# Building a Minibinder Interface on a Bacterial DUF4160 Domain

## The starting design and how it sits

The target is a DUF4160 domain-containing protein from bacteria, and the binder is an 84-residue helical minibinder. All structures and binding outcomes described here were computed by a structure prediction model, not measured.

Target sequence: MPTICQFHGIIIVMYLRNKEHNPPHVHAITQDFEAPFLLATGEIMEGVFPPKAKTMVKKFILKYQRELEEMWETEHYKKLPLID

Starting design: SFDGMTADQALETLARDVERVKRERGGRLTEEDQHYFFAQIILAIRVLGITWQQVAAFAPRARDPEFREMLEIMAMILEANANQ

Computed backbone of the complex, before any changes:
């Protein structure tokens, strides 16, 4: 699973896919939670995540939305810069 | 359950479980399997008080590259949080 970015105790990954059955998404992982986040909106798709961490993940997704969607479509993954 | 295990015992159990599930899947974890194993690693860390040093020391012993990668991710998160 390619690691896309790490910030503030959060790691963003894309899982390698065999089938298309979900909209474009990433997974965010903390010490206590792992959950999928929708690329189109930056919103959590399911599960529980701390409010501050959800805000940071959404900010990251919206900042790099084009790059993330390109990685999803092409399966050519790269690391992205930290956000503040 | 991880009650009564050492950190090494819990991580070895999960390593063997990943290998077994990958055999059942034909050599690859599904996205649901990856979510499940992250949840199990998180639970083991919380229940047993596993440190980032223990996870990092175990990771190179994991034979399965997907499990090793999950442990490396968790060790980075735990280390970042320990340094706050």
């Amino acid at each position: 699973m390619p690691t896309i970015c790490q910030f503030h105790g959060i790691i963003i990954v894309m899982y390698l896919r065999n089938k298309e059955h979900n909209p474009p998404h990433v997974h965010a992982i903390t010490q206590d939670f792992e959950a999928p986040f929708l690329l189109a909106t930056g919103e959590i798709m399911e599960g529980v995540f701390p409010p501050k961490a959800k805000t940071m993940v959404k900010k990251f997704i919206l900042k790099y939305q084009r790059e993330l969607e390109e990685m999803w479509e092409t399966e050519h993954y790269k690391k992205l810069p930290l956000i503040d | 359950s991880f009650d009564g295990m050492t950190a090494d015992q819990a991580l070895e159990t999960l390593a063997r479980d990943v290998e077994r599930v990958k055999r059942e899947r034909g050599g690859r974890l599904t996205e649901e399997d990856q979510h499940y194993f992250f949840a199990q690693i998180i639970l083991a860390i919380r229940v047993l008080g596993i440190t980032w040093q223990q996870v990092a020391a175990f990771a190179p012993r994991a034979r399965d590259p997907e499990f090793r990668e999950m442990l490396e991710i968790m060790a980075m998160i735990l280390e970042a949080n320990a340094n706050q």

The binder lays two helices, its second and fourth, on the target. From helix 2, Glu31 hydrogen-bonds to target His25 and His27 and rests on Tyr15, which Gln34 also touches. Phe38 sits among target Met1, Tyr15, Ile29 and Glu34, while His35 hydrogen-bonds to Glu34. Further along, Ile42 meets Gln31, Asp32 and Phe33.

From helix 4, Ile73 and Ile77 cover the greasy strand residues Ile11 and Ile29, with Met76 also on Ile11. Glu69 hydrogen-bonds to the backbone of Met1, and Met70 lies against the same residue. Met74, Leu78 and Asn81 gather around Gln31. The surface therefore mixes a nonpolar center with polar and charged edges.

Each mutant below is compared with the working design, the best one so far.

## Glycine for Ala15 and glutamate for Met76

The first mutant carries glycine in place of Ala15, on helix 1 away from the target, and glutamate in place of Met76, on helix 4. It is predicted to bind about as well as the starting design, which remains the working design. Met76 lies against target Ile11; Glu76 makes only slight contact with Ile11 and Gln6. Glutamate is charged and can stay partly in water, which may be why this edge position tolerates it. Residue 15 touches nothing on the target before or after.

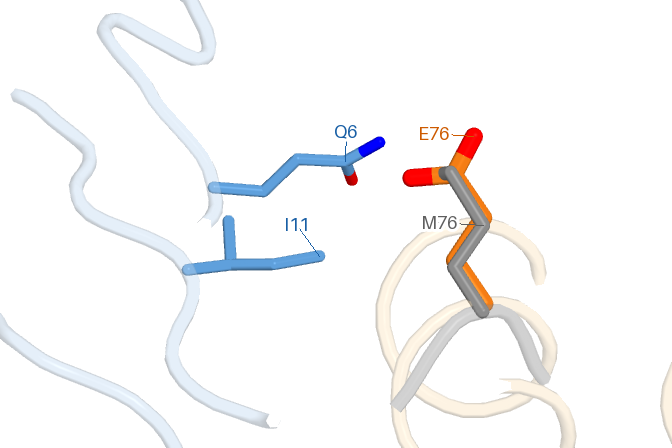
Glutamate (orange) in place of Met76 (gray), with target residues Gln6 and Ile11 in blue. Throughout, dashed lines are the polar contacts of just the one model drawn; a bond that most other predictions lack is treated as absent in the text.

## Arginine for Gln34, valine for Ile73 and Ile77, isoleucine for Ala80

This mutant places arginine at Gln34 on helix 2, and on helix 4 valine at both Ile73 and Ile77 and isoleucine at Ala80. It scores far below the working design by the model, so none of the four substitutions is kept. Arg34 still touches Tyr15, Val77 keeps all its partners, and Ile80 gains contact with Gln6 and Ile11. Val73, however, keeps only Ile29 and loses Met1 and Ile11, perhaps because valine is smaller than isoleucine. Glu31 also loses its packing on Tyr15 and His27, and Phe38 its contact with Met1. The four changes came together, so the loss cannot be assigned to one.

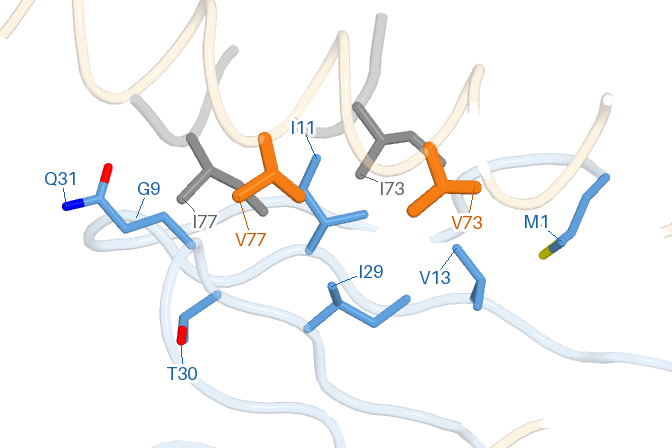
Valine in place of Ile77 and Ile73, near target residues Met1, Ile11, Ile29 and Gln31.

## Serine for Glu31, tyrosine for Phe38, leucine for Ile73 and Asn81

Here serine replaces Glu31 and tyrosine replaces Phe38 on helix 2, while leucine replaces both Ile73 and Asn81 on helix 4. The model rates this mutant much less likely to bind, and the working design stands. The complex is not placed reliably enough to read any new contacts. What is at stake is clear from the old ones: Glu31's hydrogen bonds to the two histidines, Phe38's and Ile73's greasy contacts, and Asn81's hydrogen bond to Gln31. Serine is shorter than glutamate and uncharged, which may weaken the histidine contact, but the separate effects remain unknown.

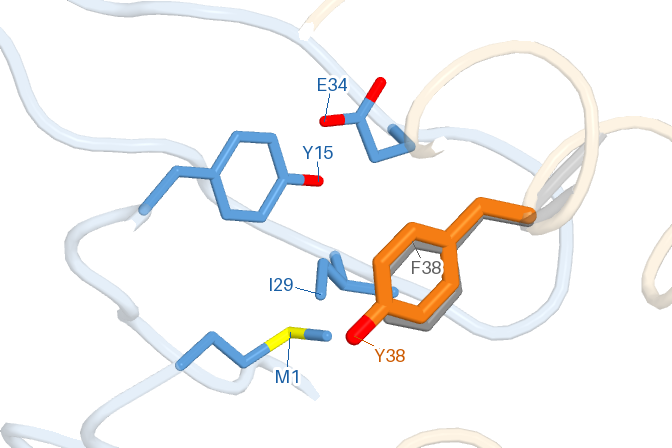
Tyrosine in place of Phe38, laid onto the earlier design's pose, near target residues Met1, Tyr15, Ile29 and Glu34.

## Proline for Arg28, aspartate for Glu31, histidine for Phe38, valine for Ile42

Proline takes the place of Arg28, in the loop before helix 2, and on that helix aspartate replaces Glu31, histidine replaces Phe38 and valine replaces Ile42. The combination is expected to reduce affinity greatly, and the working design is unchanged. Again the model gives no trustworthy placement, so the new contacts cannot be described. Arg28 had only grazed target Arg17 and Asn18, whereas the other three residues all made fuller contacts. Aspartate keeps glutamate's charge but is shorter, so it may reach the histidines less well; the data do not separate this from the other changes.

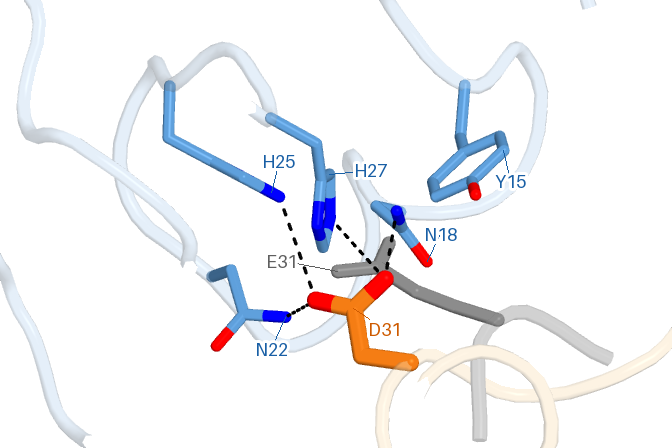
Aspartate in place of Glu31, near target residues Tyr15, His25 and His27.

## Leucine for Phe38 and glycine for Glu69

This mutant has leucine in place of Phe38 on helix 2 and glycine in place of Glu69 on helix 4. It is predicted to diminish binding, though less drastically than the mutants just before it, and it is set aside. Leu38 still rests on Met1, Tyr15 and Ile29 but no longer on Glu34. Gly69 touches nothing, presumably because glycine has no side chain to replace glutamate's hydrogen bond to the Met1 backbone. Ile42 also loses Gln31. Which substitution costs more is not resolved.

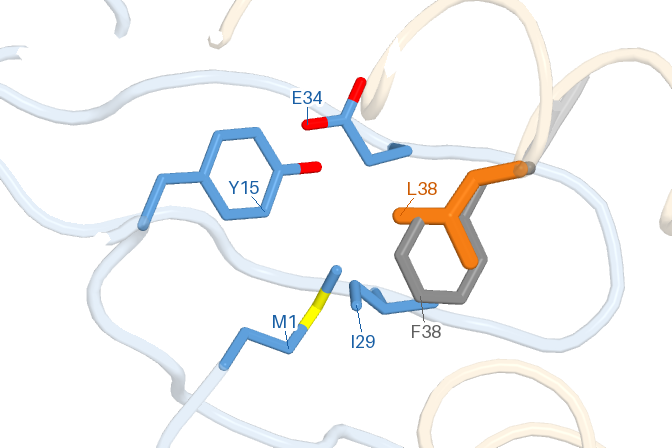
Leucine in place of Phe38, near target residues Met1, Tyr15, Ile29 and Glu34.

## Glutamate for Ile42 and arginine for Ala80

Glutamate replaces Ile42 on helix 2, and arginine replaces Ala80 near the end of helix 4. By the model, this mutant scores far below the working design, which carries on as before. No reliable pose emerges for either new side chain. Ile42 had covered Gln31, Asp32 and Phe33, and Ala80 had only brushed Gln6 and Gly9. A negative charge at 42 would probably sit poorly beside target Asp32, though the arginine may share the blame.

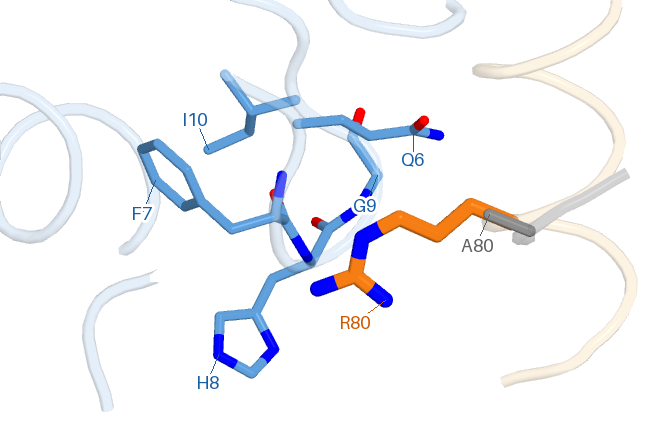
Arginine in place of Ala80, laid onto the earlier design's pose, near target residues Gln6, Gly9 and Ile10.

## Tyrosine for Phe38 and valine for Ile73

Two central positions change together: tyrosine replaces Phe38 on helix 2, and valine replaces Ile73 on helix 4. Affinity is expected to drop steeply, and neither substitution is carried forward. Tyr38 keeps Met1, Ile29 and Glu34 but loses Tyr15. Val73 keeps Ile11 and Ile29 but loses Met1, which Met70 no longer touches either. Tyrosine's added hydroxyl is polar and may suit this greasy contact less well, but the pair cannot be untangled.

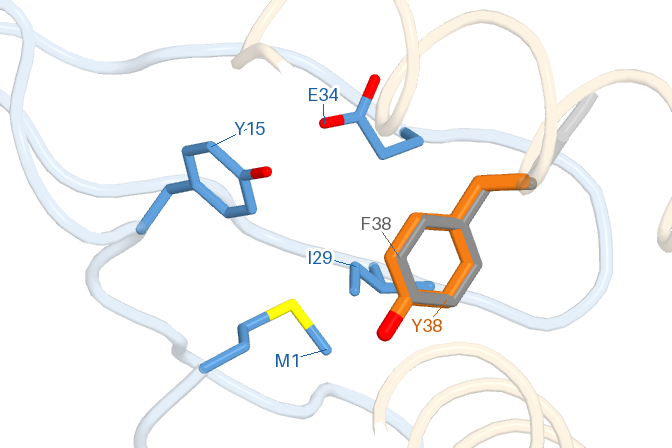
Tyrosine in place of Phe38, near target residues Met1, Tyr15, Ile29 and Glu34.

## Histidine for Phe38, leucine for Ile73 and Ile77

Histidine stands in for Phe38 on helix 2, and leucine for both Ile73 and Ile77 on helix 4. The mutant is far less likely to bind than the working design, according to the model, and is not adopted. His38 loses Glu34, and Leu73 loses Ile29. Leu77 trades Gln31 for Gly9 and Ile10, so it gains neighbors without any visible benefit overall. Contacts from Glu31 to His27, Met70 to Met1 and Met76 to Ile11 vanish too. Histidine is aromatic but more polar than phenylalanine, a plausible part of the cost.

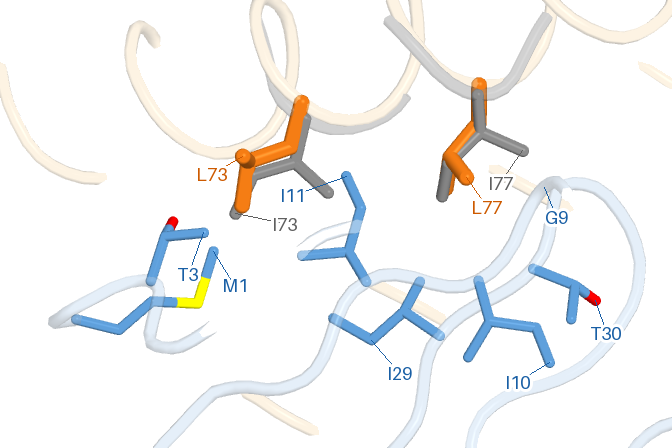
Leucine in place of Ile77 and Ile73, near target residues Met1, Ile11, Ile29 and Thr30.

## Glutamate for Arg28 and methionine for Gln34

Glutamate replaces Arg28 in the loop before helix 2, and methionine replaces Gln34 on the helix itself. This mutant is predicted to boost binding and becomes the new working design. Met34 keeps Tyr15 and adds Met1, while Glu28 still only skims Arg17. The backbone of Leu29 gains a hydrogen bond to Arg17, and Phe38 gives up Tyr15. Methionine's nonpolar side chain probably suits Met1 and Tyr15 better than glutamine's polar one, although the change at 28 may also contribute.

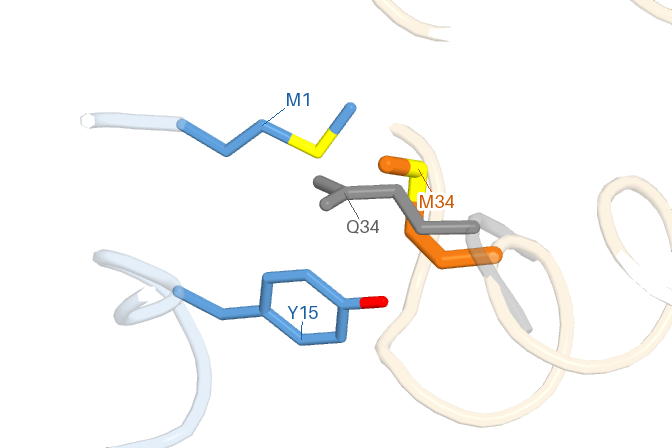
Methionine in place of Gln34, near target residues Met1 and Tyr15.

## Asparagine for Met74 and serine for Asn81

On helix 4, asparagine replaces Met74 and serine replaces Asn81, both positions that face target Gln31. The model places this mutant far below the working design, which keeps both original residues. Ser81 retains the hydrogen bond to Gln31, but Asn74 loses Met74's contact with it. Asparagine is shorter and more polar than methionine, which may explain that lost contact. Whether it accounts for so large a drop is uncertain.

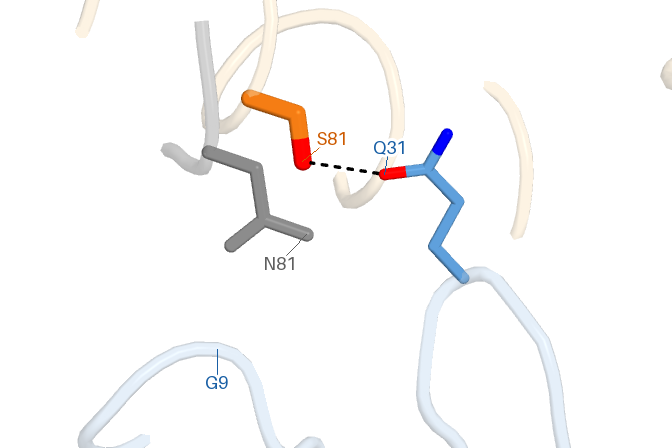
Serine in place of Asn81, near target residues Gly9 and Gln31.

## Serine for Glu31, leucine for Phe38, methionine for Ile73, asparagine for Leu78

Serine replaces Glu31 and leucine replaces Phe38 on helix 2; methionine replaces Ile73 and asparagine replaces Leu78 on helix 4. Binding is predicted to suffer badly, and the working design is retained. Some contacts survive or even grow: Ser31 still hydrogen-bonds to His25 and His27, Met73 adds Met1, and Asn78 adds a hydrogen bond to Gln31. But Ser31 loses Tyr15, Leu38 loses Met1, Ile42 swaps Gln31 for Glu34, and Met76 leaves Ile11. Leucine is smaller than phenylalanine and not aromatic, so it may cover the center less fully; no single substitution can be held responsible.

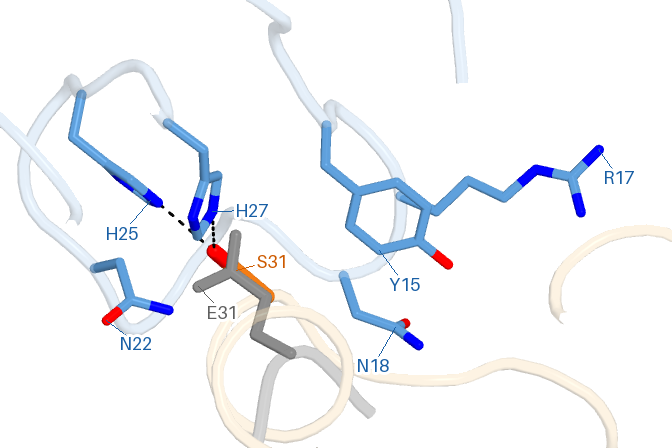
Serine in place of Glu31, near target residues Tyr15, His25 and His27.

## Isoleucine for Leu14, serine for Thr30, arginine for Ile42, asparagine for Gly49

Isoleucine replaces Leu14 on helix 1, serine replaces Thr30 in the loop before helix 2, arginine replaces Ile42 on helix 2, and asparagine replaces Gly49 in a loop. The mutant is less likely to bind than the working design, by the model, and is dropped. Arg42 forms a salt bridge with target Glu34, and Glu28 gains one with Arg17, yet the prediction still falls. Arg42 no longer covers Phe33, perhaps because a charged side chain suits that aromatic residue less than isoleucine does. Phe38, Met70 and Ile73 each lose a contact as well. Positions 14 and 49 do not touch the target.

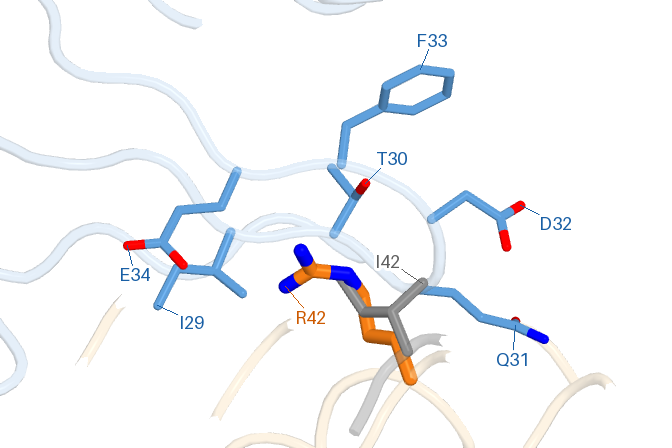
Arginine in place of Ile42, near target residues Gln31, Asp32, Phe33 and Glu34.

## Isoleucine for Leu14, arginine for Ala56, glutamate for Met76

Isoleucine again replaces Leu14 on helix 1, arginine replaces Ala56 on helix 3, and glutamate returns in place of Met76 on helix 4. The model scores this mutant above the working design, and it takes over that role. Glu76 now rests on both Gln6 and Ile11, and Glu28 forms a salt bridge with Arg17. Glutamate's polar end may suit Gln6, but neither Ile14 nor Arg56 meets the target, and the contacts do not show which change matters.

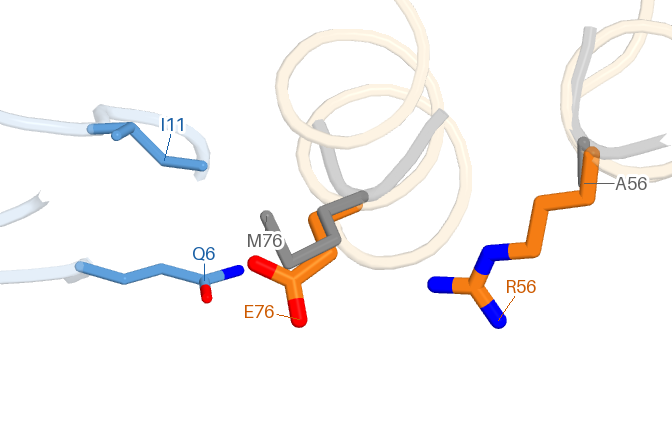
Glutamate in place of Met76 and arginine in place of Ala56, with target residues Gln6 and Ile11.

## Glycine for Ala15, arginine for Lys22, methionine for Ile42, valine for Ile77

Glycine replaces Ala15 and arginine replaces Lys22 on helix 1, methionine replaces Ile42 on helix 2, and valine replaces Ile77 on helix 4. The combination is expected to enhance affinity, and all four substitutions enter the working design. Met42 keeps Gln31, Asp32 and Phe33, as might be expected of another nonpolar side chain. Val77 keeps Ile11, Thr30 and Gln31 but loses Ile29, and Arg22 brings a like charge near target Arg17. These contacts do not explain the improvement.

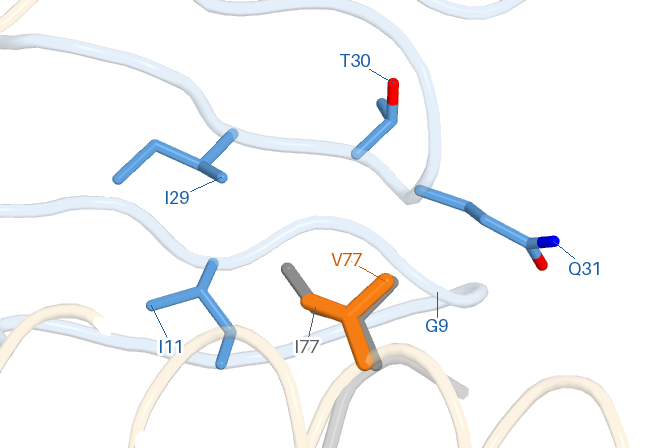
Valine in place of Ile77, near target residues Ile11, Ile29, Thr30 and Gln31.

## Methionine for Phe38 and arginine for Glu76

Methionine replaces Phe38 on helix 2, and arginine replaces the recently introduced Glu76 on helix 4. Predicted binding falls far below that of the working design, which is left as it was. Arg76 still touches Ile11, but Met38 holds only Glu34, losing Met1 and Ile29. His35 also loses its hydrogen bond to the Glu34 backbone, while Glu31 gains contact with His27. Methionine is nonpolar but lacks an aromatic ring, which may leave the center less well filled; the change at 76 could contribute too.

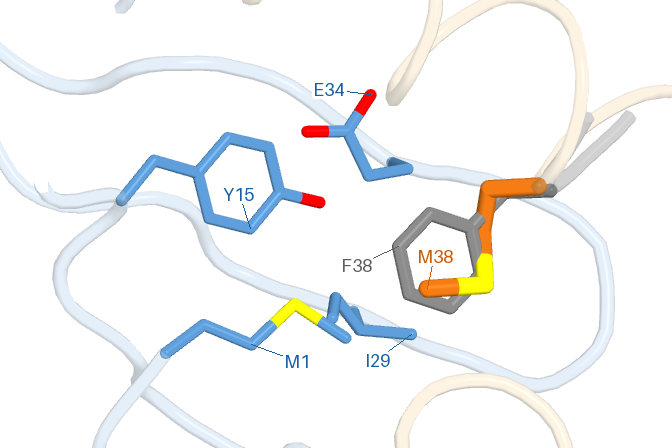
Methionine in place of Phe38, near target residues Met1, Tyr15, Ile29 and Glu34.

## Lysine for Glu28, proline for Met42, phenylalanine for Met70

Lysine replaces Glu28 in the loop before helix 2, proline replaces Met42 within that helix, and phenylalanine replaces Met70 on helix 4. The model considers this mutant much less likely to bind, and the working design is kept. The new side chains cannot be placed with confidence. Glu28 had paired with target Arg17, and lysine would bring a like charge there instead, a probable handicap. Met42 had covered Gln31, Asp32 and Phe33, while Met70 had only brushed Met1, so the share of each change stays open.

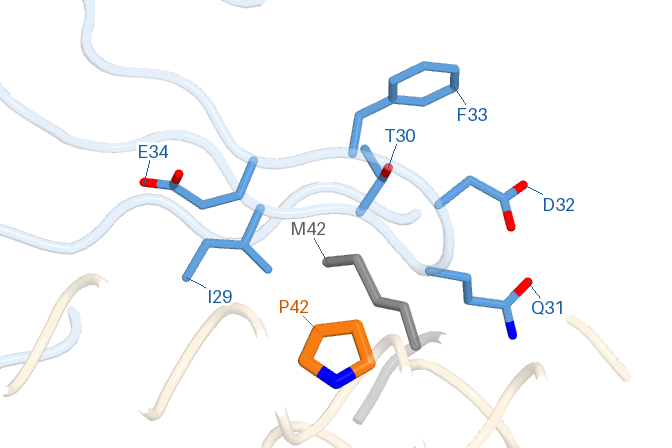
Proline in place of Met42, near target residues Gln31, Asp32, Phe33 and Glu34.

## The final design

The best design overall is the one that gained Gly15, Arg22, Met42 and Val77, on top of Ile14, Glu28, Met34, Arg56 and Glu76. It is predicted to bind far better than the starting design, with a confidently modelled interface.

Final design: SFDGMTADQALETIGRDVERVRRERGGELTEEDMHYFFAQIMLAIRVLGITWQQVRAFAPRARDPEFREMLEIMAEVLEANANQ

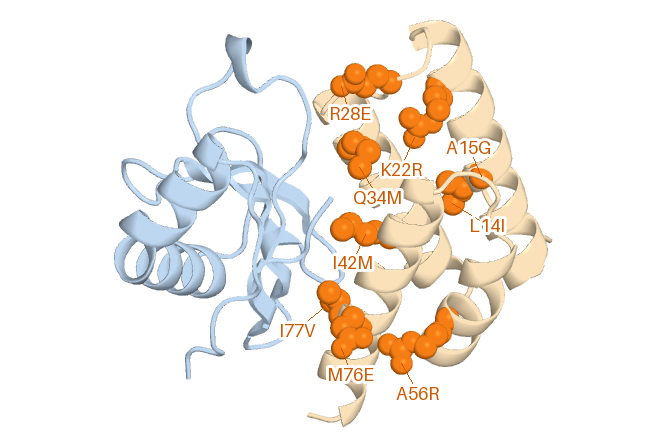
The whole final complex, with the target in pale blue, the binder in pale orange, and the side chains that differ from the start as orange spheres.

## What this target wants from a binder

The predictions favor a nonpolar center framed by well-matched polar contacts. Position 38 faces Met1, Ile29 and Glu34 and seems to want phenylalanine: leucine, tyrosine, histidine and methionine all appear only in weaker mutants, though always beside other changes. Isoleucine at 73, over Met1, Ile11 and Ile29, has the same kind of support against valine, leucine and methionine. Position 77 is less strict, since valine occurs in both a weaker and a stronger mutant.

Position 42, against Gln31, Asp32 and Phe33, favors a nonpolar side chain, with methionine in the best design. Glutamate, arginine, proline and even valine there all came in weaker combinations. Methionine at 34 suits Met1 and Tyr15, and methionine at 74 and asparagine at 81 are worth keeping near Gln31.

At the edges, charge should match. Glutamate at 31 serves His25 and His27, glutamate at 28 can pair with Arg17, and glutamate at 69 holds the Met1 backbone. Position 76 accepts glutamate beside Gln6 and Ile11.

The patterns to avoid are polar or charged replacements in the center, a shortened side chain at 31, and positive charge at 28. A new salt bridge is no guarantee either: arginine at 42 formed one with Glu34, yet its mutant was predicted to be weaker. Because most substitutions were tested in groups, these are leanings to test one at a time, not settled rules.